The starting design is a 63-residue minibinder with three helices, and the modelling finds no reliable place for it on its target. That target is ribonuclease H from Cupriavidus pinatubonensis, an enzyme that cuts the RNA strand of RNA–DNA hybrids.

Target sequence: MQEVIIYSDGACKGNPGRGGWGAVLVAGTNEKELFGGEANTTNNRMEMTAVIEALRALKRPCTVQVYTDSQYVQKGISEWLPGWKARGWKTADKKPVKNADLWQELDTLVQPHKITWHWVRGHNGHPGNERADALANRGVASLAS

Starting binder sequence: DEDEDEVELRELEYKLRLAREAKRTGRERELRRMWALYGSYRAFIASLERQVAAMRAEIARKR

The two are predicted to dock like this:
């Protein structure tokens, strides 16, 4: 399988507010930068969107290393998804799962790949995540005014 | 066993503590990537404070 490294980040001015997402994909000597913006969103949705769009860009099954600083993504992937799927996308209290639309999409997108998740710290993480942060900020700026 | 709202609150509280400590020690520049979107450090802290308060209220209403 092709080996791909993904660095991802989300940003949002306010919560909710104007958001952006960014990702850097590295496969051997090839790199791809992705970004986008969304006018009425949240930081957690942008963190998830960055990963979703990066995985969507993969055209075949890959061995993937994903770097994110989102504890929300970490907890969802590592702890919450099995229970949510078992309960038909409801919390234990039978309420709708927050951001279920994105979680369902992410769950589908991860299936073809062999993914290792890396939970990086904060604002001064890996150089790749600093690039992704800059792309997320470009995403916010792209919304114009 | 944290739910999604509790994780969000914990992350917001961490960011707020980090921002307040950096202000107390004159290290706001180290957090520029976090606050640049807000236009000022004061606006960044005020936004975090409002978000923490809103999330705490939401969690309290769900009991």
């Amino acid at each position: 399988m092709q080996e791909v490294i993904i660095y991802s980040d989300g940003a949002c001015k306010g919560n909710p507010g104007r958001g952006g997402w960014g990702a850097v994909l590295v496969a051997g000597t090839n790199e791809k930068e992705l970004f986008g913006g969304e006018a009425n969103t949240t930081n957690n949705r942008m963190e998830m969107t960055a990963v979703i769009e990066a995985l969507r860009a993969l055209k075949r099954p890959c061995t993937v290393q994903v770097y994110t600083d989102s504890q929300y993504v970490q907890k969802g992937i590592s702890e919450w998804l099995p229970g949510w799927k078992a309960r038909g996308w409801k919390t234990a209290d039978k309420k709708p799962v927050k951001n279920a639309d994105l979680w369902q999409e992410l769950d589908t997108l991860v299936q073809p790949h062999k993914i290792t998740w890396h939970w990086v710290r904060g604002h001064n993480g890996h150089p790749g995540n600093e690039r992704a942060d800059a792309l997320a900020n470009r995403g916010v700026a792209s919304l114009a005014s | 066993d944290e739910d999604e709202d509790e994780v969000e609150l914990r992350e917001l509280e961490y960011k707020l503590r980090l921002a307040r400590e950096a202000k107390r020690t004159g290290r706001e520049r180290e957090l520029r990537r976090m606050w640049a979107l807000y236009g000022s450090y004061r606006a960044f802290i005020a936004s975090l404070e409002r978000q923490v308060a809103a999330m705490r209220a939401e969690i309290a209403r769900k009991r």

However plausible they seem, the structures and binding effects described here are computed, not measured. Each mutant is made from the parent, meaning the best design so far, and every replacement is in the binder.

## Leucine at position 4

What happens with E to L at position 4, in the first helix? The predicted effect is negative. Leucine removes a charge from the binder's very acidic beginning, but neither design settles on the target, so there are no dependable contacts to explain the loss.

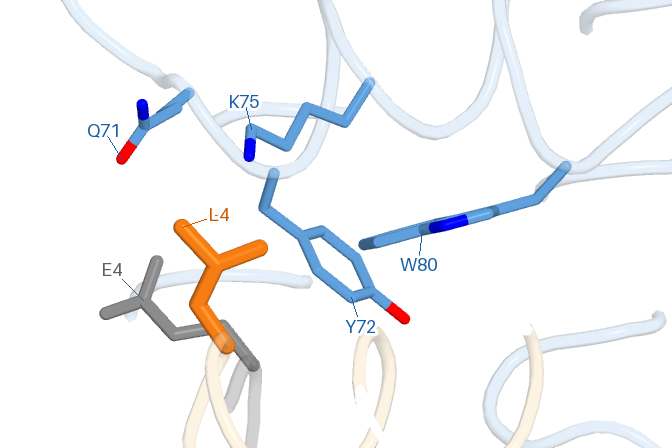
E to L at position 4, with the old binder laid onto the new pose, the old side chain gray, the new one orange, and target Q71, Y72, K75 and W80 blue. Here and below, any dashes link polar atoms that lie close in one sampled model; the text counts only contacts that most of the models share.

## Positions 2, 7 and 51

How about E to M at position 2 in the opening loop, V to D at position 7 in the first helix, and Q to F at position 51 in the third? Together they are predicted to diminish binding. The placement stays uncertain, and no single replacement can be blamed.

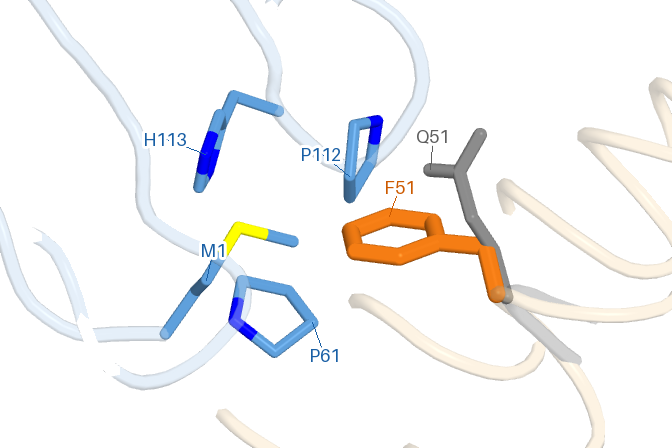
Q to F at position 51, with the old binder laid onto the new pose, near target M1, P61, P112 and H113.

## Asparagine at position 11

Does E to N at position 11, in the first helix, help? No, this mutant is inferior by the score. The side chain becomes shorter and neutral, but without a trustworthy pose we cannot say what it meets.

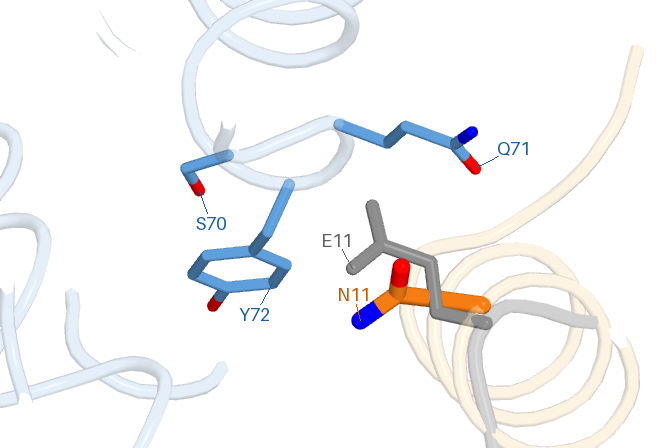
E to N at position 11, beside target S70, Q71 and Y72.

## Positions 1, 4 and 31

What if we combine D to T at position 1, E to G at position 4 and L to K at position 31? The predicted effect is negative, and the binder still has no definite seat. Glycine may loosen the first helix, and lysine puts a charge in place of a hydrophobic group in the second, but their effects cannot be separated.

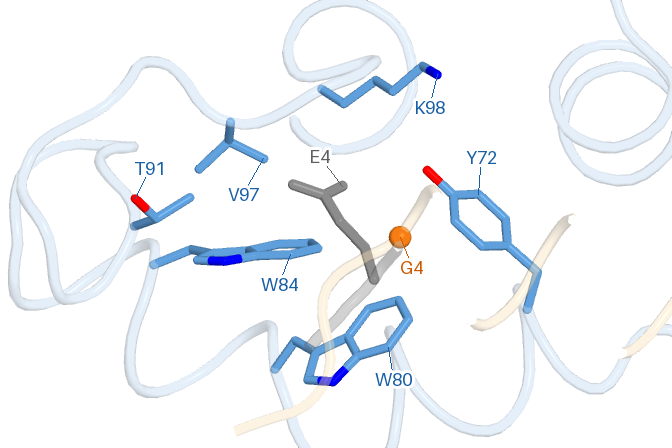
E to G at position 4, among target Y72, W80, W84 and K98.

## Leucine at position 11

Would a hydrophobic choice, E to L at position 11, do better? It is predicted to diminish binding. Leucine generally suits a helix, yet no clear pose emerges and the cause remains open.

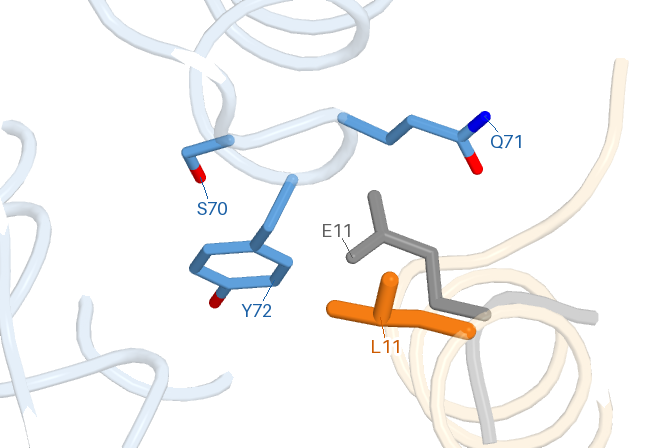
E to L at position 11, beside target S70, Q71 and Y72.

## Tryptophan at position 4

What does a large aromatic ring do, with E to W at position 4? The mutant is inferior by the score. Tryptophan offers plenty of surface to bury, but the added bulk produces no well-defined interface.

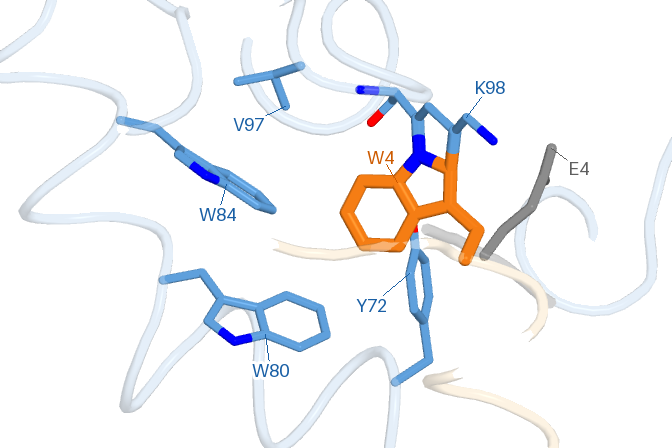
E to W at position 4, with the old binder laid onto the new pose, near target Y72, W80, W84 and K98.

## Glutamine at position 37

How does the second helix take L to Q at position 37? The predicted effect is negative, so the starting design remains the parent. A hydrophobic side chain becomes polar, though the placement is too uncertain to tie the loss to any contact.

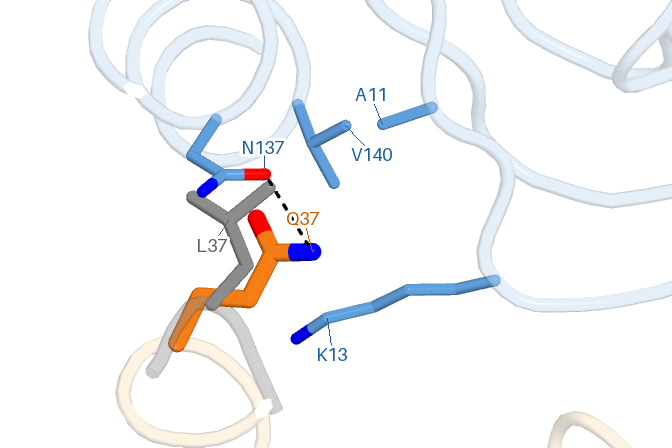
L to Q at position 37, with the old binder laid onto the new pose, near target A11, K13, N137 and V140.

## Glutamine at position 4

What do you expect from E to Q at position 4? It is predicted to boost binding greatly, and this mutant becomes the parent. The binder now takes a definite pose. Its Q4 nestles against target Y72, W80, W84 and K98, forming hydrogen bonds with Y72 and the backbone of K98.

Why might such similar residues differ so much? Glutamine keeps the reach of glutamate, but it can donate hydrogen bonds and carries no charge to bury among aromatic rings. Losing the charge cannot be the whole story, since leucine and tryptophan also do that and fare worse than glutamate. The likely requirement is a slender, neutral side chain with a hydrogen-bonding tip.

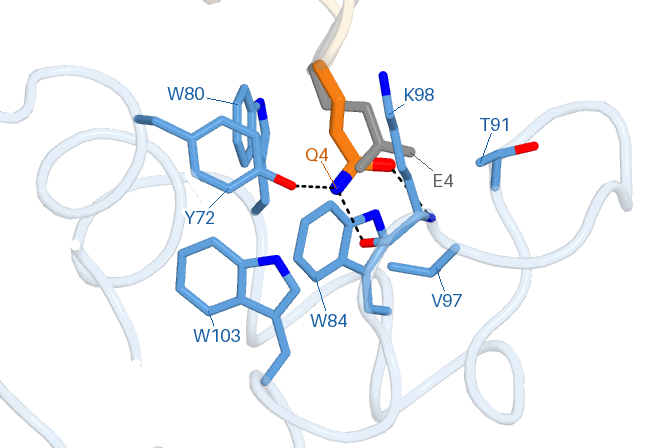
E to Q at position 4, among target Y72, W80, W84 and K98.

## Positions 11, 18 and 37

With binder Q4 in place, what follows from E to T at position 11, L to Q at position 18 and L to M at position 37? The combination is inferior by the score. Binder E11 lies against target Q71 and Y72 and hydrogen bonds to their backbone, whereas T11 only grazes Q71. Binder V7 also loses its contact with target Q71.

There are new contacts too. Binder Q18 keeps the leucine's contact with target H123 and adds a hydrogen bond. Binder M37 stays on target V140, trades N137 for A11 and K13, and makes a backbone hydrogen bond to K13. The losses at position 11 may outweigh these gains, but this mutant does not isolate them.

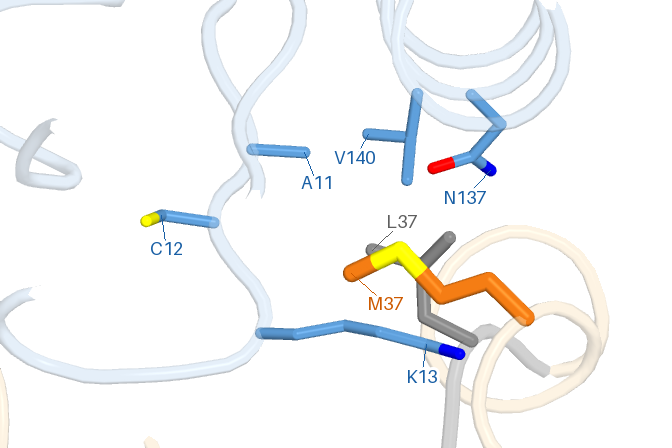
L to M at position 37, beside target A11, C12, K13, N137 and V140.

## Positions 2, 38 and 51

What about E to W at position 2, Y to D at position 38 and Q to L at position 51? The predicted effect is strongly negative, and the well-defined pose disappears. In the parent, binder E2 forms a salt bridge with target K75 and a backbone hydrogen bond to W80. Binder Y38 rests on target K13 and hydrogen bonds to the backbone of C12, while binder Q51 touches target N15. All three replacements alter the chemistry of an interface residue, so any or all could be responsible.

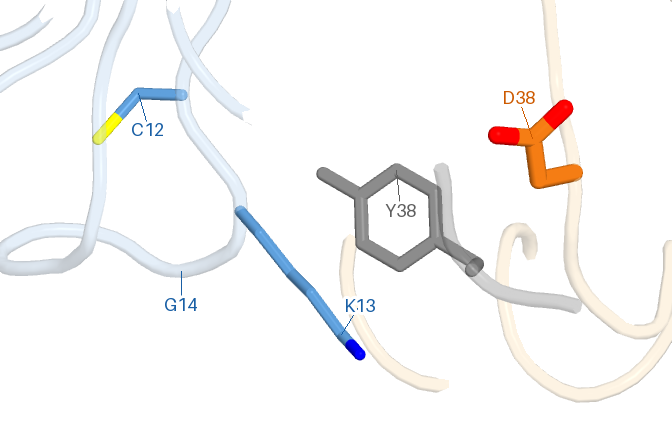
Y to D at position 38, with the mutant laid onto the parent's pose, near target C12, K13 and G14.

## Aspartate at position 47

Does S to D at position 47, in the third helix, make a difference? Yes, the mutant is superior by the score and becomes the parent. Binder S47 has no consistent partner, and D47 just brushes target G14. Elsewhere, binder L37 gains contact with target K13, while binder V7 leaves target Y72 and binder Y38 loses its hydrogen bond to target C12. A negative charge may suit the neighbourhood of target K13, but no salt bridge appears, and the contacts do not clearly explain the gain.

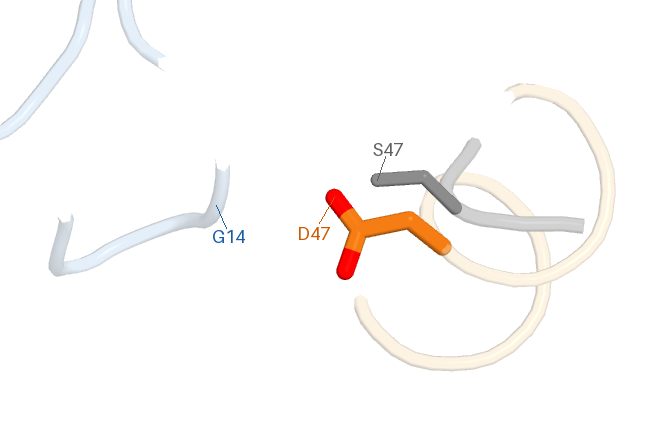
S to D at position 47, beside target G14.

## Lysine at position 14

How does Y to K at position 14, in the first helix, fare? It is predicted to diminish binding. Binder Y14 leans on target R121, whereas K14 makes only a glancing contact with target Q71. Binder E11 also loses its hydrogen bonds to the target backbone, and binder L18 comes off target H123. An aromatic ring can lie comfortably against arginine, while lysine brings a like charge, which may unsettle this stretch of the interface.

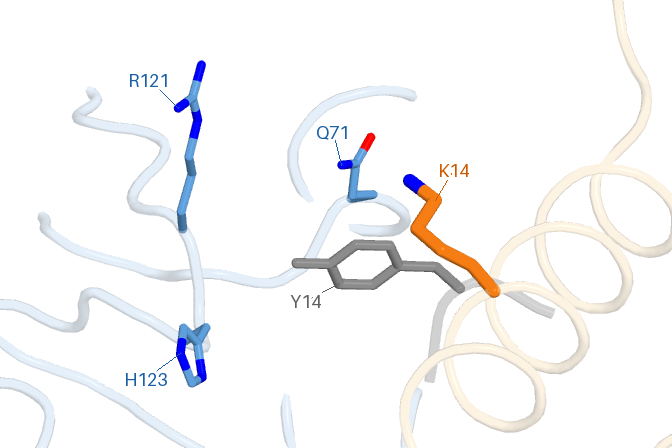
Y to K at position 14, near target Q71, R121 and H123.

## Asparagine at position 11, revisited

Now that the parent has a clear pose, what does E to N at position 11 do? This mutant is far inferior by the score. Binder N11 still touches target Q71, but the glutamate's hydrogen bonds to the backbone of Q71 and Y72 are gone. Packing is also lost between binder Q4 and target Y72, and between binder Y14 and target R121.

Target Q71 and Y72 begin a helix, where exposed backbone NH groups typically welcome a carboxylate. Asparagine probably lacks both the reach and the charge to cap that helix.

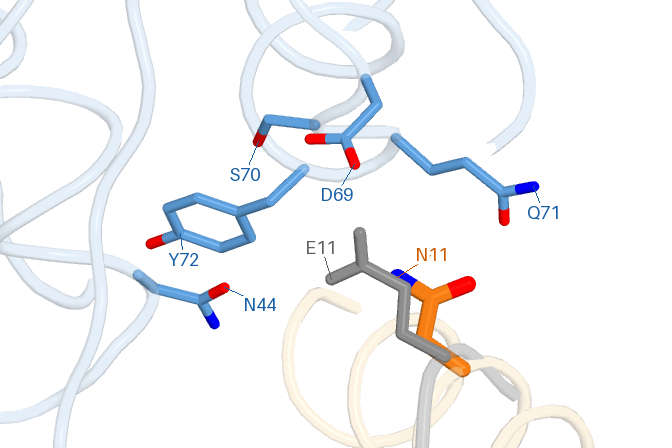
E to N at position 11, among target N44, D69, S70, Q71 and Y72.

## Lysine at position 28

What comes of reversing a charge in the second helix, with E to K at position 28? The predicted effect is about neutral, and the parent is kept. Neither side chain holds a lasting contact with the target, which probably explains the tolerance. Binder L37 slips off target K13 at no evident cost.

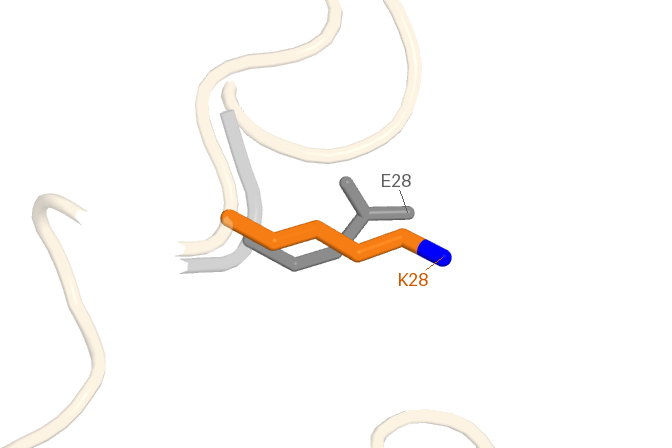
E to K at position 28, with no target residue close enough to be drawn.

## Aspartate at position 18

Is L to D at position 18, in the first helix, an improvement? No, the predicted effect is negative. Both side chains sit against target H123, but binder Y14 loses target R121 and binder L37 loses target K13. In return, binder L31 reaches target H123, and binder R33 makes a backbone hydrogen bond to target N137. The cost may lie in this rearrangement, since the contact at position 18 does not explain it.

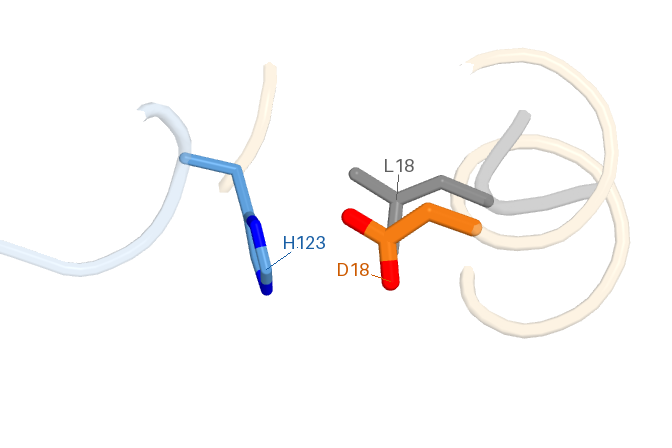
L to D at position 18, beside target H123.

## Positions 3, 18 and 29

What if L to D at position 18 comes with D to T at position 3 and R to K at position 29? The combination is predicted to boost binding, and all three replacements are kept. This time binder D18 gives up the leucine's contact with target H123 and finds no steady partner. In the opening loop, binder T3 skims target W80 just as D3 does, and position 29, in the second helix, has no regular target contact before or after.

Binder V7 and E11 both gain packing against target Y72, while binder R33 loses target D133 and binder L37 loses target K13. A closer fit around target Y72 may explain the gain. Since D18 alone is unfavourable, its companions evidently matter, though we cannot divide the credit.

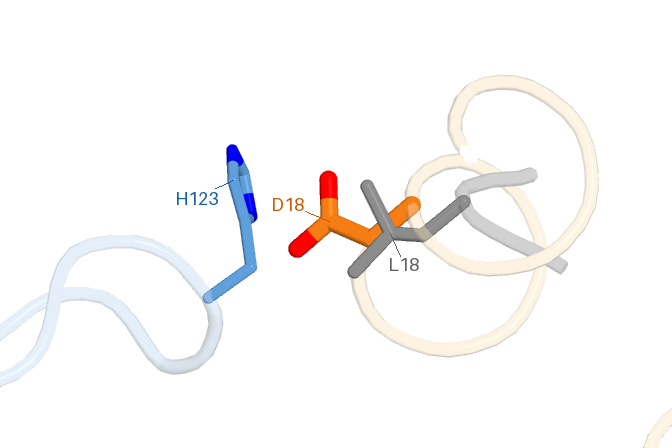
L to D at position 18 in the triple mutant, with target H123.

## What the target wants

The best design is this last mutant, far superior to the start by the score and with a confidently predicted interface. It carries D to T at position 3, E to Q at position 4, L to D at position 18, R to K at position 29 and S to D at position 47.

Final binder sequence: DETQDEVELRELEYKLRDAREAKRTGREKELRRMWALYGSYRAFIADLERQVAAMRAEIARKR

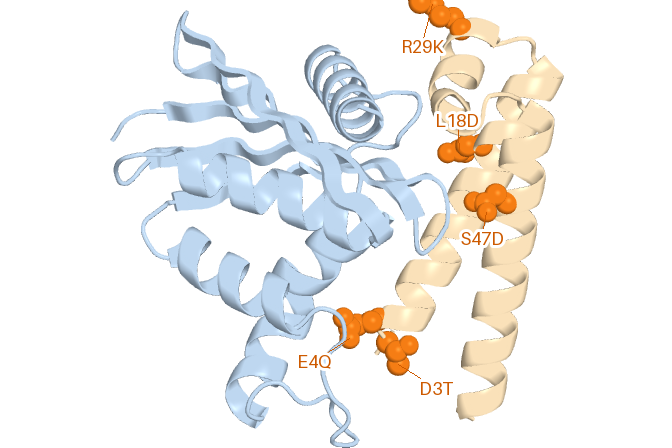
The whole final complex, with the target pale blue, the binder pale orange and the side chains that differ from the start as orange spheres.

Above all, the predictions favor glutamine at binder position 4, hydrogen bonding within the pocket of target Y72, W80, W84 and K98, and glutamate at position 11, reaching the backbone of target Q71 and Y72. They also prefer tyrosine to lysine at position 14, which finally rests on target Q71. Around these, binder V7 supplies hydrophobic packing, binder E2 pairs with target K75, and binder D5 and E8 pair with target K98, although none of these supporting residues is tested alone.

The second helix covers another patch. Here the modelled interface uses hydrophobic binder L37 against target A11, C12, N137 and V140, and aromatic binder Y38 against target K13, with a hydrogen bond to the backbone of G14. Binder E30 and M34 meet target H123, and binder R33 forms a salt bridge with target E130. In the third helix, binder Q51 touches target N15, and aspartate is favored over serine at position 47.

The predictions argue against an acid or a large hydrophobe at position 4, a shorter neutral residue at position 11, lysine at position 14, and aspartate at position 18 as a lone replacement. They favor keeping the packing on both patches while giving positions 4 and 11 polar groups of matching length and charge.